# Minibinder substitutions against a Chlamydia pneumoniae Clp R domain

The target was the Clp R domain of the probable ATP-dependent Clp protease ATP-binding subunit from Chlamydia pneumoniae. Its site combined several helices with a long loop, and faced helices 2, 3 and 4 of a 92-residue minibinder.

Target sequence: FEKFTNRAKQVIKLAKKEAQRLNHNYLGTEHILLGLLKLGQGVAVNVLRNLGIDFDTARQEVERLIGYGPEIQVYGDPALTGRVKKSFESANEEASLLEHNYVGTEHLLLGILHQSDSVALQVLENLHIDPREVRKEILKELET

Starting binder sequence: GAEDFMAWLDRMFAALAPLPSAALMGEVNRQYAEALEAANFSEDELKRVQKHFQKLLAEAEDGGDDEEDDAEFRRLLARIESDDDSDSESNQ

The predicted pose of the binder on its target:
């Protein structure tokens, strides 16, 4: 996590708040997606918005797909799901391939998109957003 | 008790494992919330059950790696929560 930009760290903070709101004691790709949209800044969210996704719509779809956790006192910090751990590995690999010495919000989203069976991708598909198109648009923005 | 509940969690995750991730998590959250709210566990029992649930989540969504960075992630979260911006690296 040393390579995470301040914006990428803020996305994680926002994702944790969304997980808490849903009574989830874990961080999944869906929470990171909501954090990206809630941050509202950067290449990743601009692409998502241009393709028709906003935070409120994504939030409602996440709630519909995976529901709330128990309304019980939660002890400790949320744990990463395995998909999120793999998405962070993929984010580091994407940054390395682009010769970036940092992991930004764009790399977080690229890492999530690499996880073909993830809740975040199901959210995008249910909202009629093709994850392959999202990936293409992000990569276009990063090639100057 | 908590041991029987955790054994039930093991069986639930095994039964739901073939589902795609979104369907898996939706059904897991639904069943877990209903069962835990009905159980009336003590604080110590809740801590054990919640930790076991987190372990199963980490294993279920990924057939992959161990948890080498879980401790590092917890340290990141602690810095983010306590600092709230200004001193994120120094607050240990």
């Amino acid at each position: 996590f040393e390579k995470f930009t301040n914006r990428a760290k803020q996305v994680i903070k926002l994702a944790k708040k969304e997980a808490q709101r849903l009574n989830h004691n874990y961080l999944g790709t869906e929470h990171i997606l909501l954090g990206l949209l809630k941050l509202g800044q950067g290449v990743a969210v601009n692409v998502l918005r241009n393709l028709g996704i906003d935070f409120d719509t994504a939030r409602q779809e996440v709630e519909r797909l995976i529901g709330y956790g128990p309304e019980i006192q939660v002890y400790g910090d949320p744990a990463l799901t395995g998909r999120v751990k793999k998405s962070f590995e993929s984010a580091n690999e994407e940054a390395s391939l682009l010769e970036h010495n940092y992991v930004g919000t764009e790399h977080l989203l690229l890492g999530i998109l690499h996880q073909s069976d993830s809740v975040a991708l199901q959210v995008l598909e249910n909202l009629h957003i093709d994850p392959r198109e999202v990936r293409k648009e992000i990569l276009k923005e990063l090639e100057t | 008790g908590a041991e029987d509940f955790m054994a039930w969690l093991d069986r639930m995750f095994a039964a739901l494992a073939p589902l795609p991730s979104a369907a898996l998590m939706g059904e897991v959250n639904r069943q877990y919330a209903e069962a835990l709210e009905a159980a009336n566990f003590s604080e110590d029992e809740l801590k054990r059950v919640q930790k076991h649930f987190q372990k199963l989540l980490a294993e279920a969504e990924d057939g992959g790696d161990d948890e080498e960075d879980d401790a590092e992630f917890r340290r990141l979260l602690a810095r983010i929560e306590s600092d709230d911006d200004s001193d994120s690296e120094s607050n240990q």

All structures and outcomes came from computational prediction, and none was measured in an assay. Each design was made from, and compared with, the working design, meaning the best binder so far.

1. E61D shortened a binder loop residue that hydrogen-bonded to target T81 and lay against R83. The design ranked level with the start and was not kept. The aspartate retained those contacts, adding a salt bridge to target R83 and hydrogen bonds to the G82 and R83 backbone. Packing lost along binder helix 4 may have offset these gains.

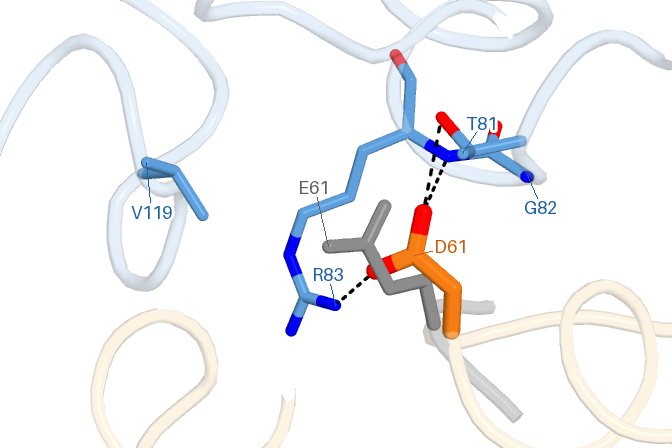
E61D beside target T81, G82 and R83, with the old side chain gray, the new one orange and target residues blue. Dashes in these pictures mark polar contacts in a single prediction; the discussion ignores those that don't recur across predictions.

2. M25Y/D62Y/L76A replaced a methionine touching target Y26 and I66, an aspartate paired with K86, and a leucine against F1 and K9. The prediction was about the same, and the start was retained. Binder Y25 shifted to target T81, Y62 met G82, K85 and K86 and hydrogen-bonded to E89, and A76 kept only F1. Gains and losses may have cancelled.

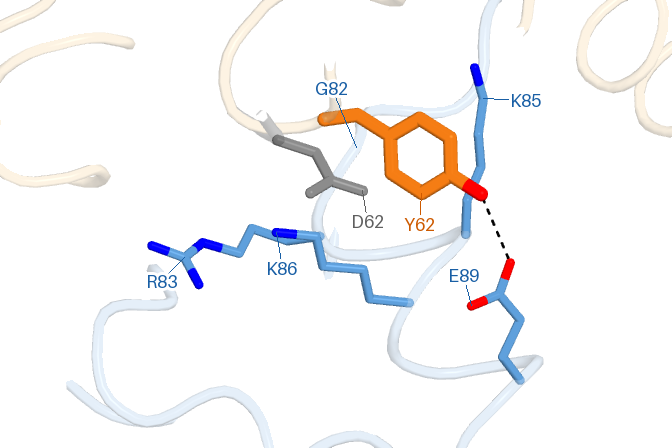
D62Y with target G82, K85, K86 and E89.

3. A22F/K47N changed a helix 2 alanine touching target Q122 and a helix 3 lysine resting on target Y75. This was a poorer predicted binder and was dropped. The phenylalanine also reached target D117 and V119, but neighbouring binder S21 lost hydrogen bonds to D117, and the asparagine left Y75 to graze V74. Crowding by the ring or the lost tyrosine contact could have been responsible.

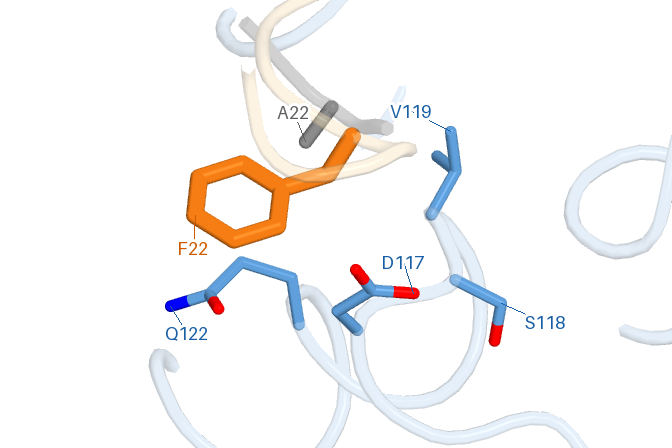
A22F with target D117, V119 and Q122.

4. E61D/D62G/D70Q altered the glutamate at target T81 and R83, along with aspartates salt-bridged to target K86 and K85, respectively. It came out ahead in the prediction and became the working design. Binder D61 paired with target R83, and the backbone of binder residues 61 and 62 hydrogen-bonded to G82, R83 and K86. Binder Q70 lay against target A79 and L80, bonding to the L80 backbone, while binder D69 took over the K85 salt bridge. Since E61D alone had made no difference, the gain probably needed glycine's flexibility, glutamine's reach or both.

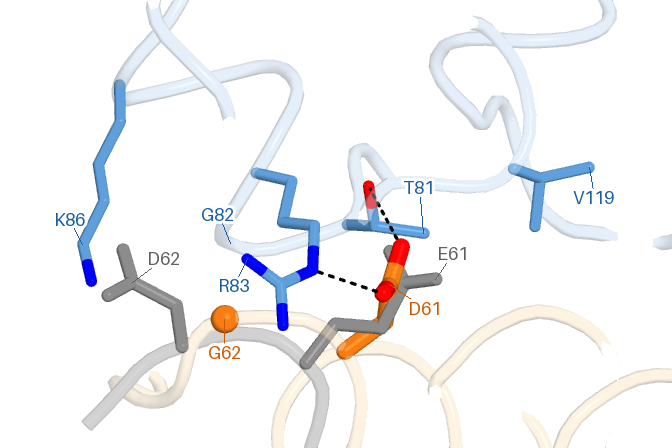
E61D and D62G with target T81, G82, R83 and K86.

5. L57V/L76F exchanged a helix 3 leucine on target Y26 and a helix 4 leucine that now touched only target F1. It ranked slightly better, and both substitutions were carried forward. The valine stayed on Y26, while the phenylalanine spanned target F1, F4, K9 and I12. Fuller coverage of this largely nonpolar patch was a plausible cause, although neither substitution was tested alone.

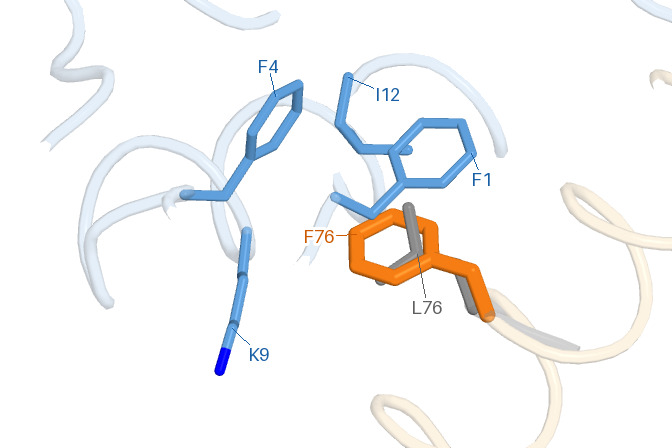
L76F with target F1, F4, K9 and I12.

6. K47V/E72M replaced charged residues lying against target Y75 and F1, respectively. The ranking hardly moved, so the working design stood. Each new side chain kept the same aromatic partner, suggesting that these contacts relied on hydrocarbon surface more than charge.

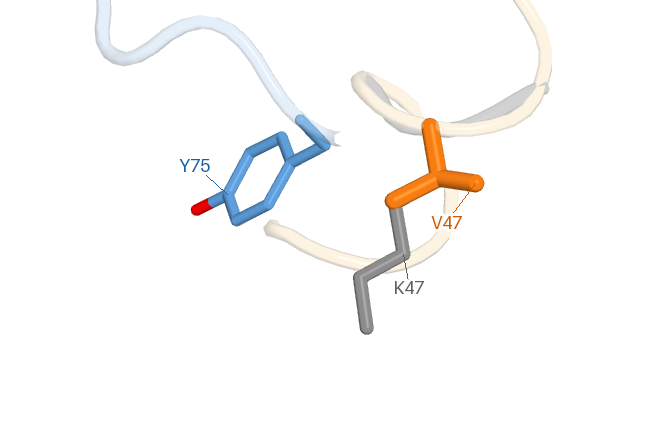
K47V with target Y75.

7. D61S removed the carboxylate that paired with target R83 but also sat near the like-charged target E30. The design came out even and was set aside. Serine touched target T81 and hydrogen-bonded to the G82 backbone. Relief of repulsion may have balanced the lost salt bridge.

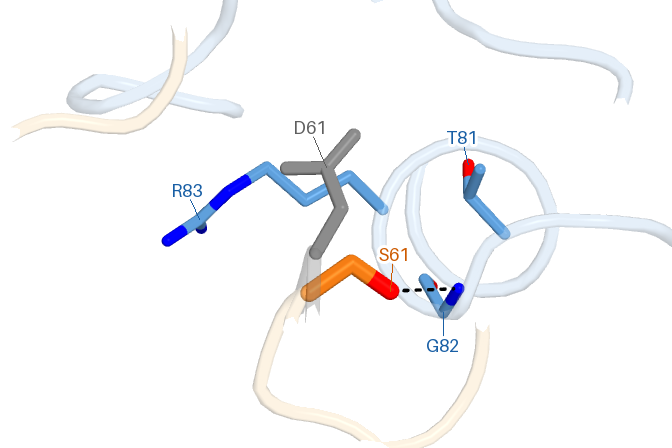
D61S with target T81, G82 and R83.

8. G63N/F73L/I80G changed a glycine grazing target G82, a phenylalanine among F1, I12, L27 and L80, and an isoleucine on K9 and K13. Predicted binding was much the same, and none was adopted. The asparagine made only faint contact, the leucine kept target F1 and L80, and binder G80 had no lasting partner. Binder L77 reached target I12, but the contacts did not explain why so much lost packing was tolerated.

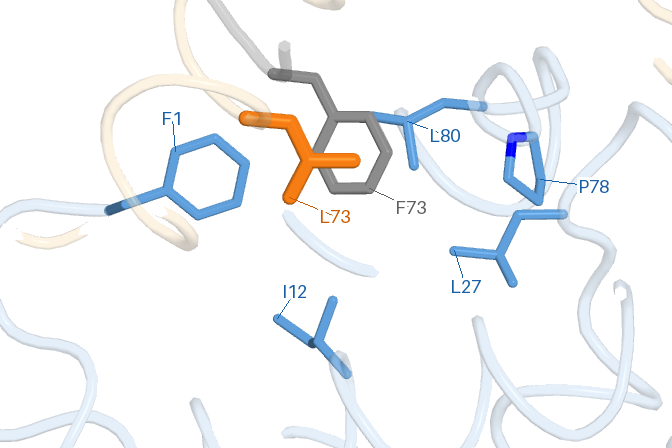
F73L with target F1, I12, L27 and L80.

9. S21Y/F73W enlarged a serine hydrogen-bonded to target R83 and D117, and the phenylalanine among target F1, I12, L27 and L80. It ranked alongside the working design, which stayed in place. The tyrosine lay against target R83, D117 and V119, while the tryptophan added target F88 and a hydrogen bond to the P78 backbone. Losses elsewhere, including the bond from binder N29 to target H24, may have absorbed any benefit.

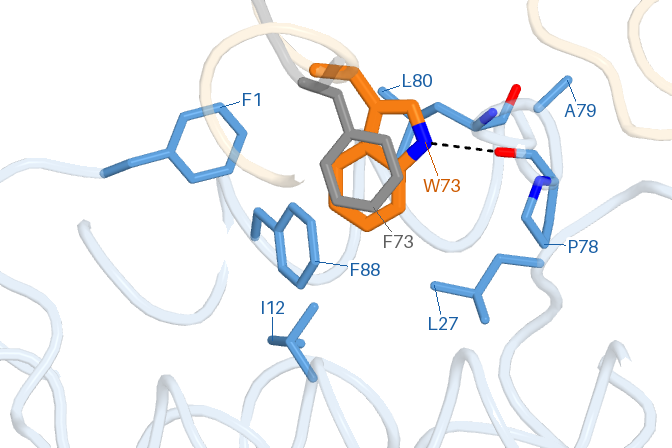
F73W with target F1, I12, L27, P78, L80 and F88.

10. A33F/A58V replaced one alanine against target G69 and P70 and another whose backbone bonded to target G82. The design was neither ahead nor behind and was not retained. The ring extended to target H24 and Y68, whereas the valine only brushed target A79 through G82. Hydrogen bonds lost at binder positions 58 and 21 possibly countered the added packing.

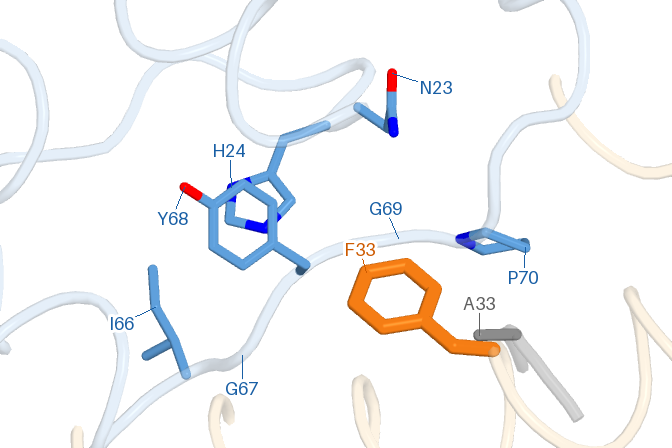
A33F with target H24, Y68, G69 and P70.

11. N29L/D61K changed an asparagine hydrogen-bonded to target H24, Y26 and the I66 backbone, and reversed the charge facing target R83. No real change in rank followed, and the working design was kept. Leucine packed against the asparagine's former partners, and lysine formed a salt bridge with target D117. Both positions apparently could trade one interaction for another.

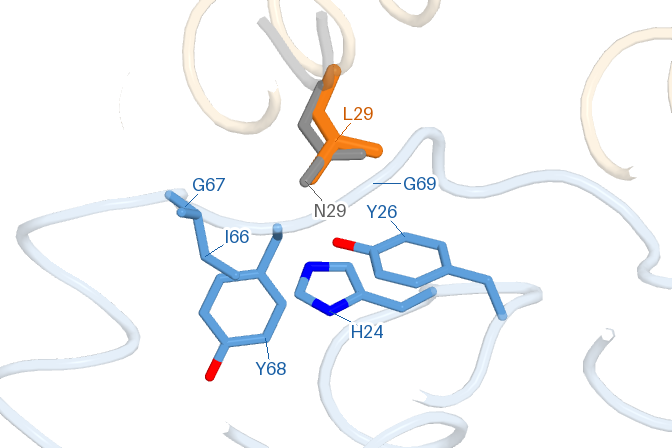
N29L with target H24, Y26 and I66.

12. S21M/S82E replaced the serine bonded to target R83 and D117 and a helix 4 serine with no stable target contact. The prediction put it on a par with the working design, and it went no further. Methionine kept the backbone hydrogen bond to target D117 and touched V119, perhaps compensating for the lost hydroxyl. The glutamate found no partner.

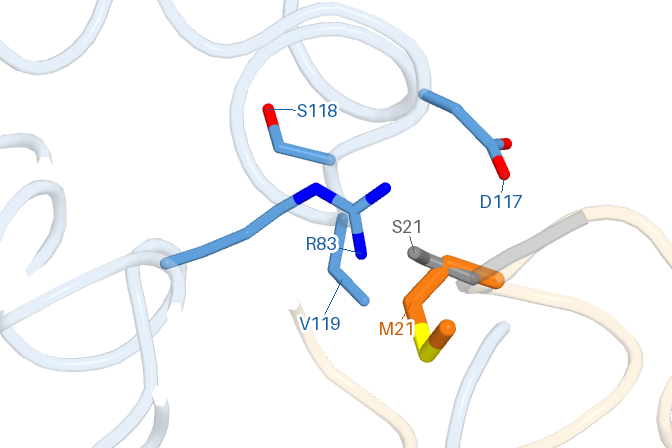
S21M with target R83, D117 and V119.

13. S21A/F53W/E72A altered the serine at target R83 and D117, a phenylalanine skimming N25 and Y26, and a glutamate on F1. It ranked about equally and was not carried forward. Both alanines made only marginal contact, while the tryptophan hydrogen-bonded to target N25. Either that bond compensated, or the trimmed side chains had contributed little.

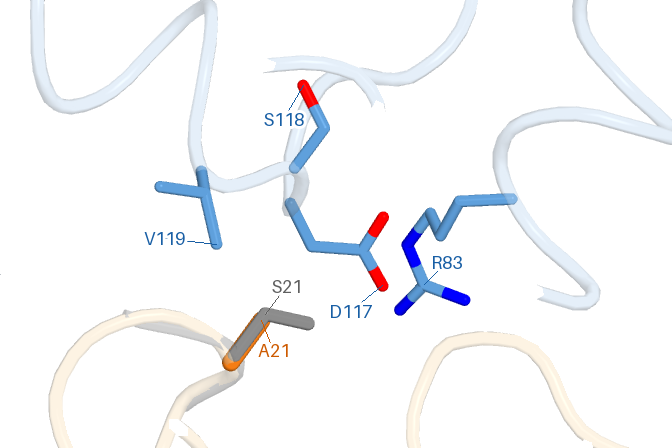
S21A with target R83, D117 and V119.

14. D65Y replaced a binder loop aspartate that had no consistent contact with the target. The result was a better predicted binder, which became the working design. The tyrosine only grazed target K85, so direct contacts did not explain the gain. Removing a charge from this very acidic loop may have favored its bound shape.

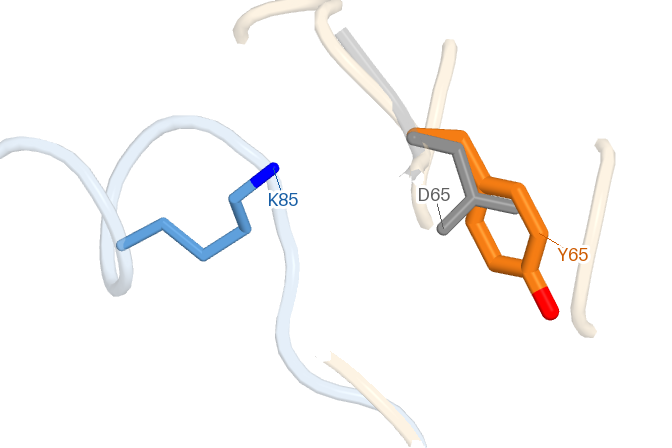
D65Y with target K85.

The best design overall was design 14, which carried L57V/E61D/D62G/D65Y/D70Q/L76F and ranked far better than the start.

Final binder sequence: GAEDFMAWLDRMFAALAPLPSAALMGEVNRQYAEALEAANFSEDELKRVQKHFQKLVAEADGGGYDEEDQAEFRRFLARIESDDDSDSESNQ

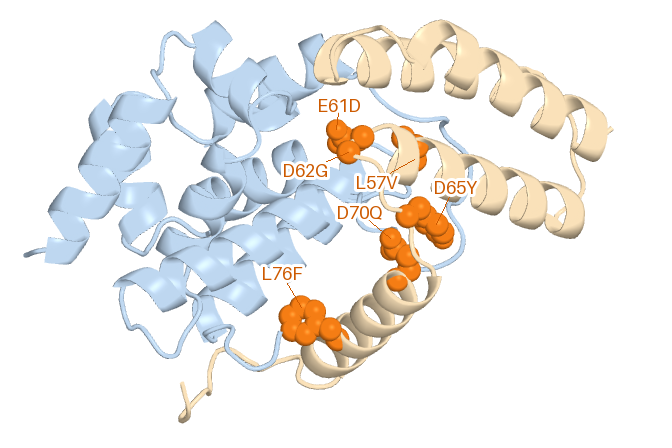
The final complex, with the target pale blue, the binder pale orange and side chains differing from the start as orange spheres.

The predictions favored a binder with hydrophobic side chains at positions 73 and 76, facing the patch around target F1 and I12, with perhaps a small preference for an aromatic at 76. Binder Y32, A33, L36, E37 and L46 covered target P70 and I72, while Q50 and Q54 supplied amides for hydrogen bonds to target loop backbone. Of these, only A33 was varied.

The clearest predicted gains lay opposite target A79 through K86, from binder G62 and Q70 together with D61, and from tyrosine at 65. Binder positions 21, 61, 72 and 73 accepted varied side chains, and extra contacts there brought no evident benefit. The combination to avoid was a bulky ring at binder position 22 with a short polar residue at 47, where the predictions favored alanine at 22 and a side chain at 47 able to rest on target Y75.